The target is a response regulatory domain-containing protein from Acidobacteriota.

Target sequence: MSANGENRVTIFLVEEDDETRRPLVRNLRGDGYHVIIALDEEDALERVGGGGVSADLVLVNLVGKSAEEALVTGRRIRVHAKCDGHTPVVIVADKYGEDVEGTEANVGGNDWVLYLGEEPNQLRNLLARLLHRNGGR

Starting nanobody, numbered sequentially along the chain: QVQLQESGGGLVQAGGSLRLSCAASGSISSFRRVGWYRQAPGKQREFVAISRPTSIEYAGSVKGRFTISRDNAKNTVYLQMNSLEPEDTAVYYCNVLKGFFEYWGQGTQVTVSA

All structures and outcomes here are computed predictions, not experimental measurements.

In round 1, what does R32→Y in the nanobody's CDR1 do?

Result: It scores below the starting design, which remains the running best. R32 packs against target L116 and hydrogen-bonds to the backbone of L116 and G117. Tyrosine probably cannot reproduce the reach and hydrogen bonding of arginine, though the variant has no reliable pose to confirm this.

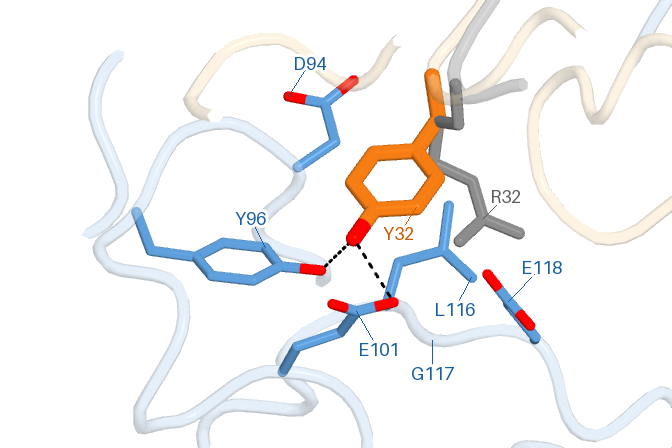
R32→Y near target L116 and G117, with the old side chain gray, the new one orange and target residues blue. The close-ups each come from a single predicted structure, whose polar contacts are dashed; only those that persist from model to model count as bonds in the text.

How does R52→G in CDR2 fare in round 2?

Result: Predicted affinity falls sharply. R52 forms a salt bridge with E118 in a target loop. Glycine has no side chain to supply that charge, a likely reason why the variant finds no convincing pose.

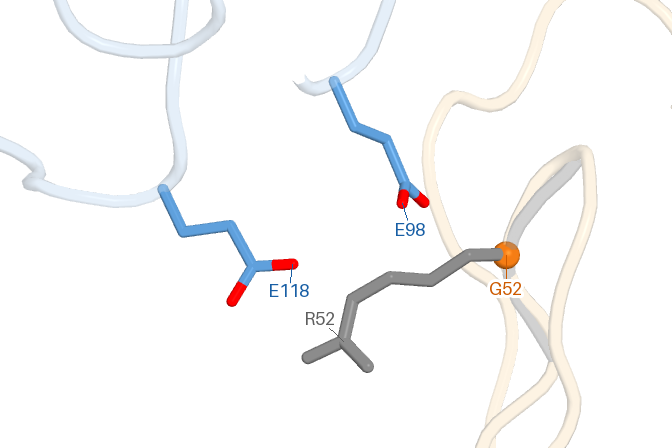
R52→G, laid onto the earlier pose, near target E98 and E118.

Round 3 tries G26→H/R32→F in CDR1. What follows?

Result: The pair comes out behind in the prediction. G26 has no lasting contact with the target, while phenylalanine cannot make the side-chain hydrogen bonds of R32. This echoes round 1, but the pose is uncertain and H26 may also contribute.

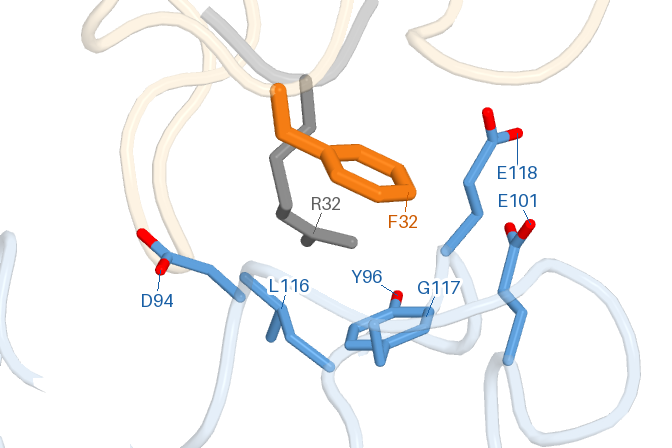
R32→F near target Y96, L116 and G117.

What is the effect of T54→R/F100→R in round 4?

Result: The predicted loss is large, and the pose is unreliable. In the running best, T54 of CDR2 hydrogen-bonds to target E98, and F100 of CDR3 rests on a mostly nonpolar patch of target T20, L24, V92, L116 and L123. Burying a charge there would be costly, although the two changes cannot be judged separately.

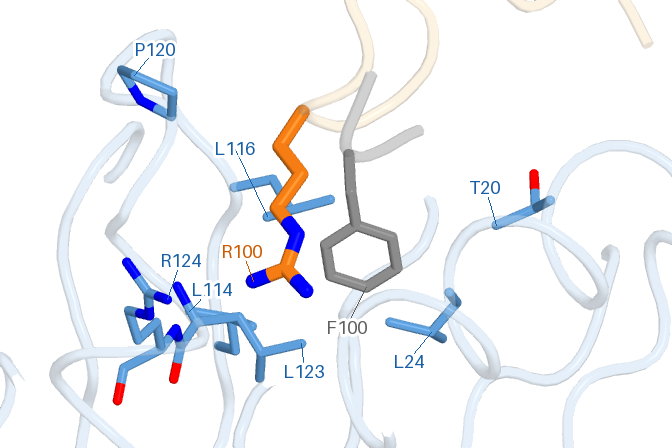
F100→R, laid onto the earlier pose, near target L24, L116 and L123.

Round 5 makes R33→Y in CDR1. How does it compare?

Result: It scores below the running best. Like R52, R33 forms a salt bridge with target E118. No dependable pose emerges with neutral tyrosine, which suggests that this glutamate favors having both positive partners.

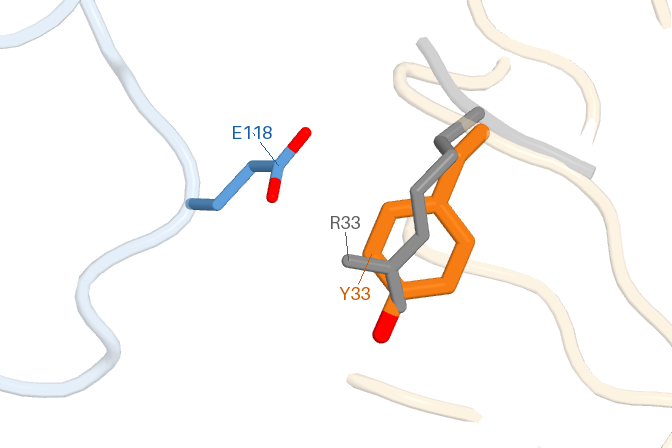
R33→Y beside target E118.

What happens with R33→Y/V34→M/T54→D in round 6?

Result: Together they are predicted to be very harmful, and the binding mode is unresolved. The bridge from R33 to target E118 is again removed, and the threonine bonded to target E98 is replaced. V34 in CDR1 has no steady contact. The drop exceeds that of R33→Y alone, but neither added change can be singled out.

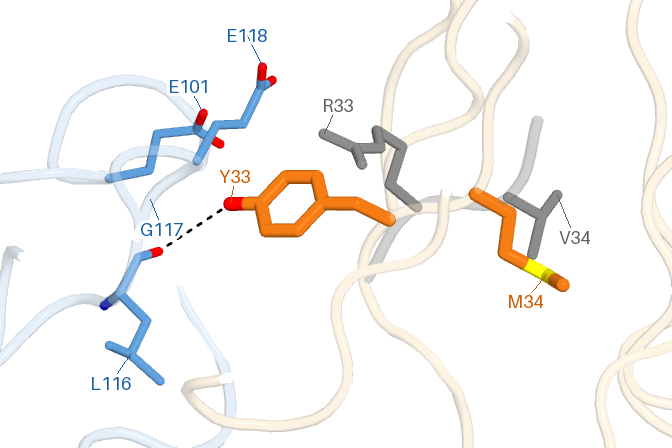
R33→Y/V34→M near target G117 and E118.

In round 7, where does F100→K leave the design?

Result: It falls far behind in the prediction, with no trustworthy pose. This time the CDR3 phenylalanine is replaced on its own. Lysine offers a charged tip where a ring covered target L24, V92, L116 and L123, supporting the inference that this surface prefers a hydrophobic partner.

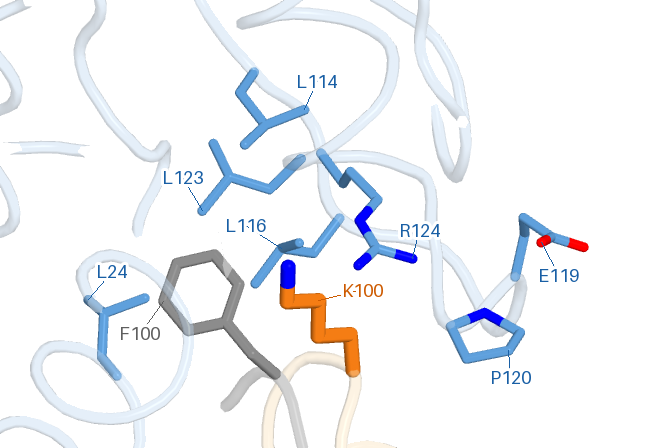
F100→K, laid onto the earlier pose, near target L24, L116 and L123.

Round 8 brings G99→L/F101→E to CDR3. What is the outcome?

Result: Predicted affinity falls. G99 only grazes target L116, whereas F101 lies against P23 and L24 on a target helix. Glutamate is probably a poor match for those nonpolar residues, but with the pose unsettled, the role of L99 is unknown.

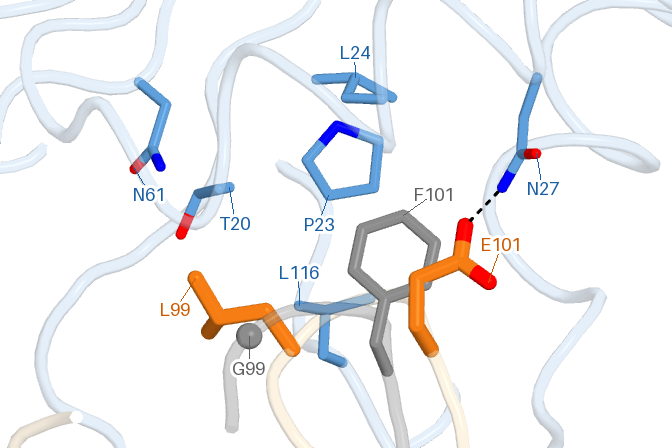
G99→L/F101→E near target P23, L24 and L116.

What does R52→I do in round 9?

Result: It scores far below the running best, which is still the starting design. Isoleucine keeps some bulk but cannot form the salt bridge to target E118. As with glycine, no reliable pose is found, so arginine's charge and reach seem to matter more than simply filling the space.

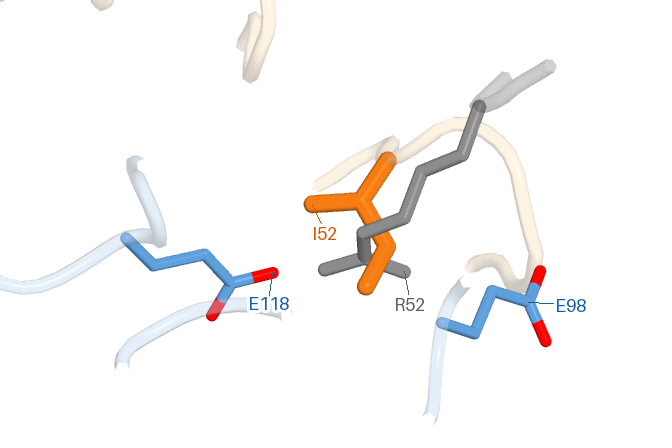
R52→I near target E98 and E118.

How does G99→W in CDR3 perform in round 10?

Result: It brings a predicted gain and becomes the running best. Where glycine hardly met target L116, tryptophan lies against T20, L24, N61, V92 and L116. Its broad ring plausibly covers nonpolar surface that glycine could not reach.

Other contacts adjust as well. Binder F100 picks up target P120. Binder R32 leaves target L116 and G117 to pack against Y96 and form a salt bridge with E101, so its original hydrogen bonds are evidently replaceable.

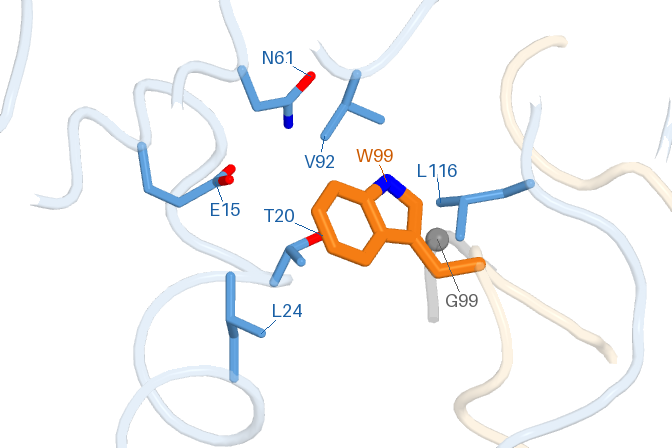
G99→W among target T20, L24, N61, V92 and L116.

Round 11 adds S27→H/T54→D. What is the effect?

Result: The pair comes out ahead in the prediction and is carried forward. Position 27 in CDR1 has no steady contact before or after. D54 packs against target E98 and forms hydrogen bonds with it involving the backbone of each. Binder P53 now also packs against E98, S55 bonds to it through its own backbone, and R32 bonds to the backbone of target Y96.

A closer fit to this loop may outweigh placing aspartate near the like charges of target E98 and D99. Neither change is tested alone, however, and T54→D was also part of the loss in round 6, so context may matter.

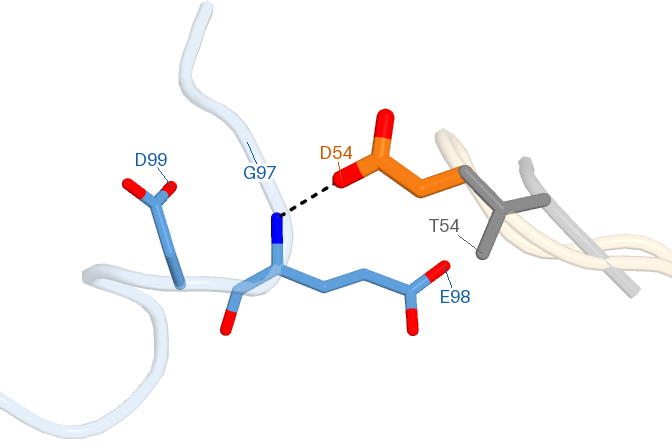
T54→D beside target G97, E98 and D99.

What comes of D54→M/F101→Y in round 12?

Result: Predicted affinity drops steeply. M54 packs against target G97 and E98 but lacks the hydrogen bonds of D54. Binder S55 also loses its backbone bond to E98, and R52 its packing there. Y101 keeps target P23, gives up T20, and hydrogen-bonds to N27 and the backbone of L24. The weakened CDR2 network may explain the loss, though tyrosine could share responsibility despite its new bonds.

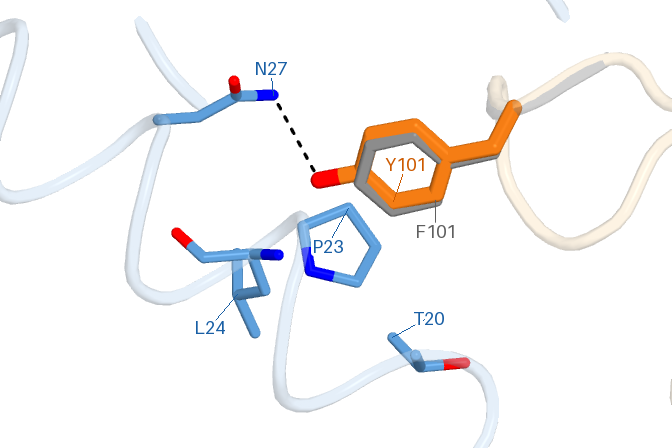
F101→Y beside target T20, P23, L24 and N27.

In round 13, how does P53→N/W99→T compare?

Result: It scores below the running best. N53 gives up proline's packing on target E98 and only brushes D94. The smaller T99 keeps target T20 and L116 but loses L24, N61 and V92. The pose shifts, with binder R32 returning from target Y96 to L116 and G117, and R52 no longer packing against E98. This partly reverses round 10 and suggests that bulk at 99 helps set the pose, although N53 may contribute.

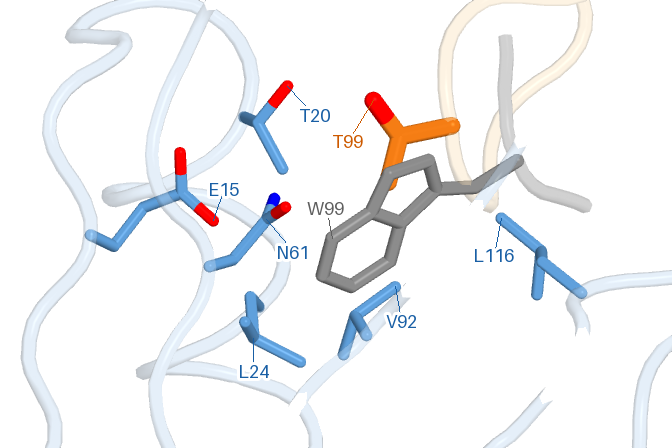
W99→T among target T20, L24, N61, V92 and L116.

Round 14 tries L97→Y/F101→N in CDR3. What happens?

Result: The prediction shows a large loss and no clear pose. In the running best, L97 packs against target E118, and F101 against T20 and P23. Tyrosine may crowd the first site, and small, polar asparagine may leave the second uncovered.

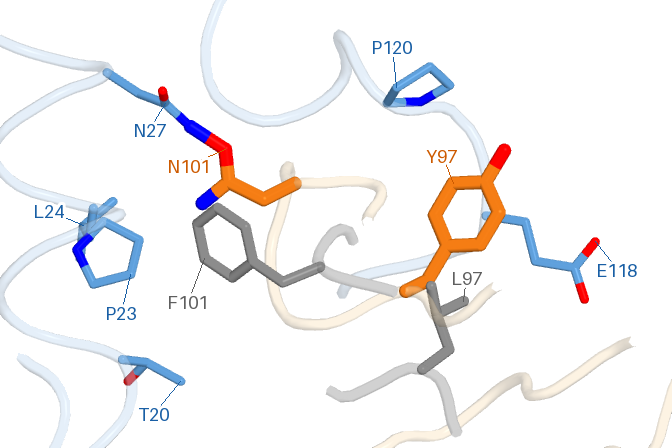
L97→Y/F101→N near target T20, P23 and E118.

How does R33→W/P53→V/L97→D fare in round 15?

Result: The combination is predicted to be strongly harmful, and its placement is uncertain. It removes the salt bridge from R33 to target E118 and puts an acid where L97 packed against that same glutamate, so repulsion may replace attraction. The effect of exchanging P53, which rests on target E98, cannot be separated out.

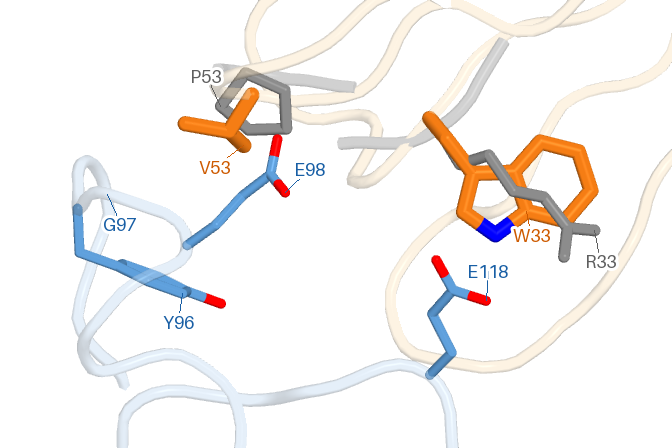
R33→W/P53→V, laid onto the earlier pose, near target E98 and E118.

What do I28→P/V34→M/L97→M do in round 16?

Result: Predicted affinity rises, making this the running best. Positions 28 and 34 in CDR1 have no steady target contact before or after, and M97 packs against target E118 as leucine did. Elsewhere, binder H27 now touches target D17 and V63, R33 adds packing on E118, and W99 loses L24. Proline and the methionines may subtly reshape the loops, but the contacts do not reveal which change matters.

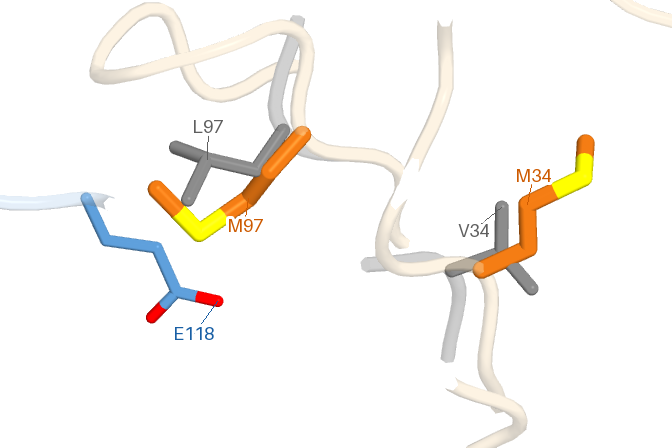
V34→M/L97→M with target E118.

Round 17 makes R32→K/S55→G/M97→R. Where does it stand?

Result: It lands far behind in the prediction, without a dependable pose. R32 engages target Y96 and E101, S55 hydrogen-bonds to E98, and M97 rests against E118. Lysine has less reach than arginine, glycine lacks serine's hydroxyl, and R97 may crowd the arginines already at E118. Any of these could contribute.

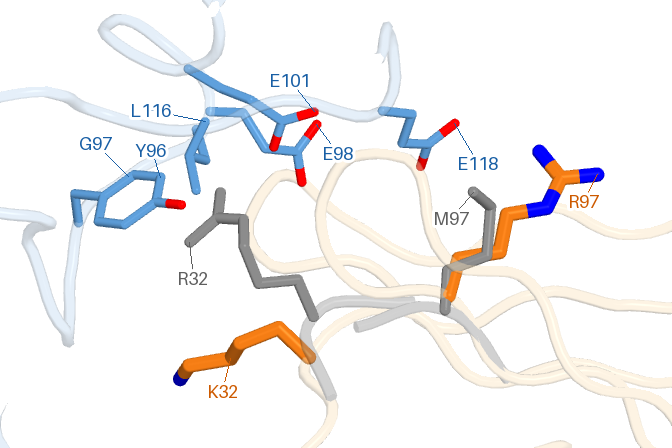
R32→K/M97→R, laid onto the earlier pose, near target Y96, E101 and E118.

What is the effect of R52→K/S55→N in CDR2 in round 18?

Result: The pair scores below the running best. K52 stays positive but forms salt bridges with target E98 and E101 instead of E118. N55 hydrogen-bonds to E98 and packs against it, yet the backbones of binder residues 54 and 55 no longer bond to it. Positive charge alone seems insufficient to preserve the arrangement, though neither change is isolated.

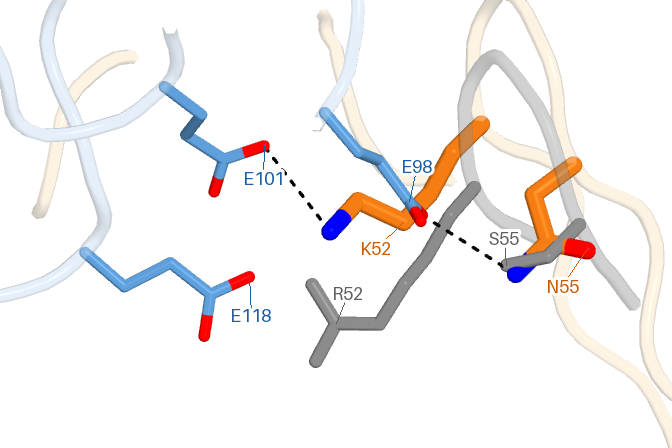
R52→K/S55→N near target E98, E101 and E118.

The best design overall comes from round 16 and carries S27→H/I28→P/V34→M/T54→D/L97→M/G99→W. It scores far above the start, and its interface is predicted with confidence.

Final nanobody sequence: QVQLQESGGGLVQAGGSLRLSCAASGHPSSFRRMGWYRQAPGKQREFVAISRPDSIEYAGSVKGRFTISRDNAKNTVYLQMNSLEPEDTAVYYCNVMKWFFEYWGQGTQVTVSA

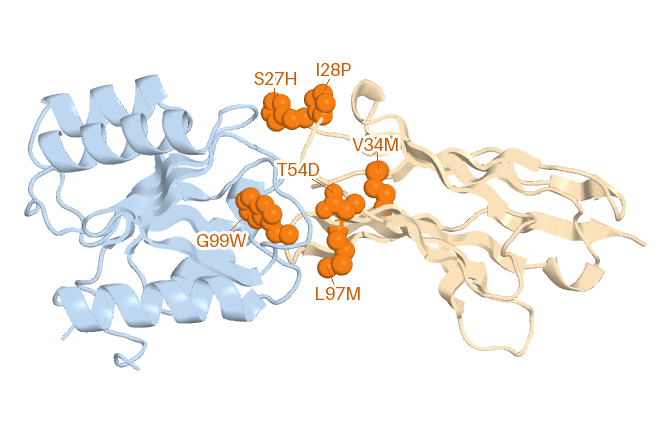
The final complex, with the target pale blue, the binder pale orange and the side chains that differ from the start as orange spheres.

Against this target, the predictions favor large hydrophobic rings in CDR3, with positive partners for the surrounding acidic loops. W99 covers target T20, N61, V92 and L116, F100 lies against E118, E119, P120 and L123, and F101 meets T20, P23 and L24. Target E118 is best served by arginines at binder positions 33 and 52, with a flexible nonpolar side chain such as methionine at 97.

The predictions also favor R32 against target Y96 and E101, and the short polar D54 and S55 hydrogen-bonding to E98. At the edge of the final model, binder K98 forms a salt bridge with target D17, H27 touches D17 and V63, and Q1 and V2 bond to E19, though the value of these contacts is not tested separately.

The changes to avoid are replacing the arginines at 32, 33 or 52 and putting a positive charge at 100. On the less certain evidence of combined changes, the predictions also disfavor shrinking W99, making 101 polar, charging 97 and disturbing the backbone hydrogen bonds around target E98.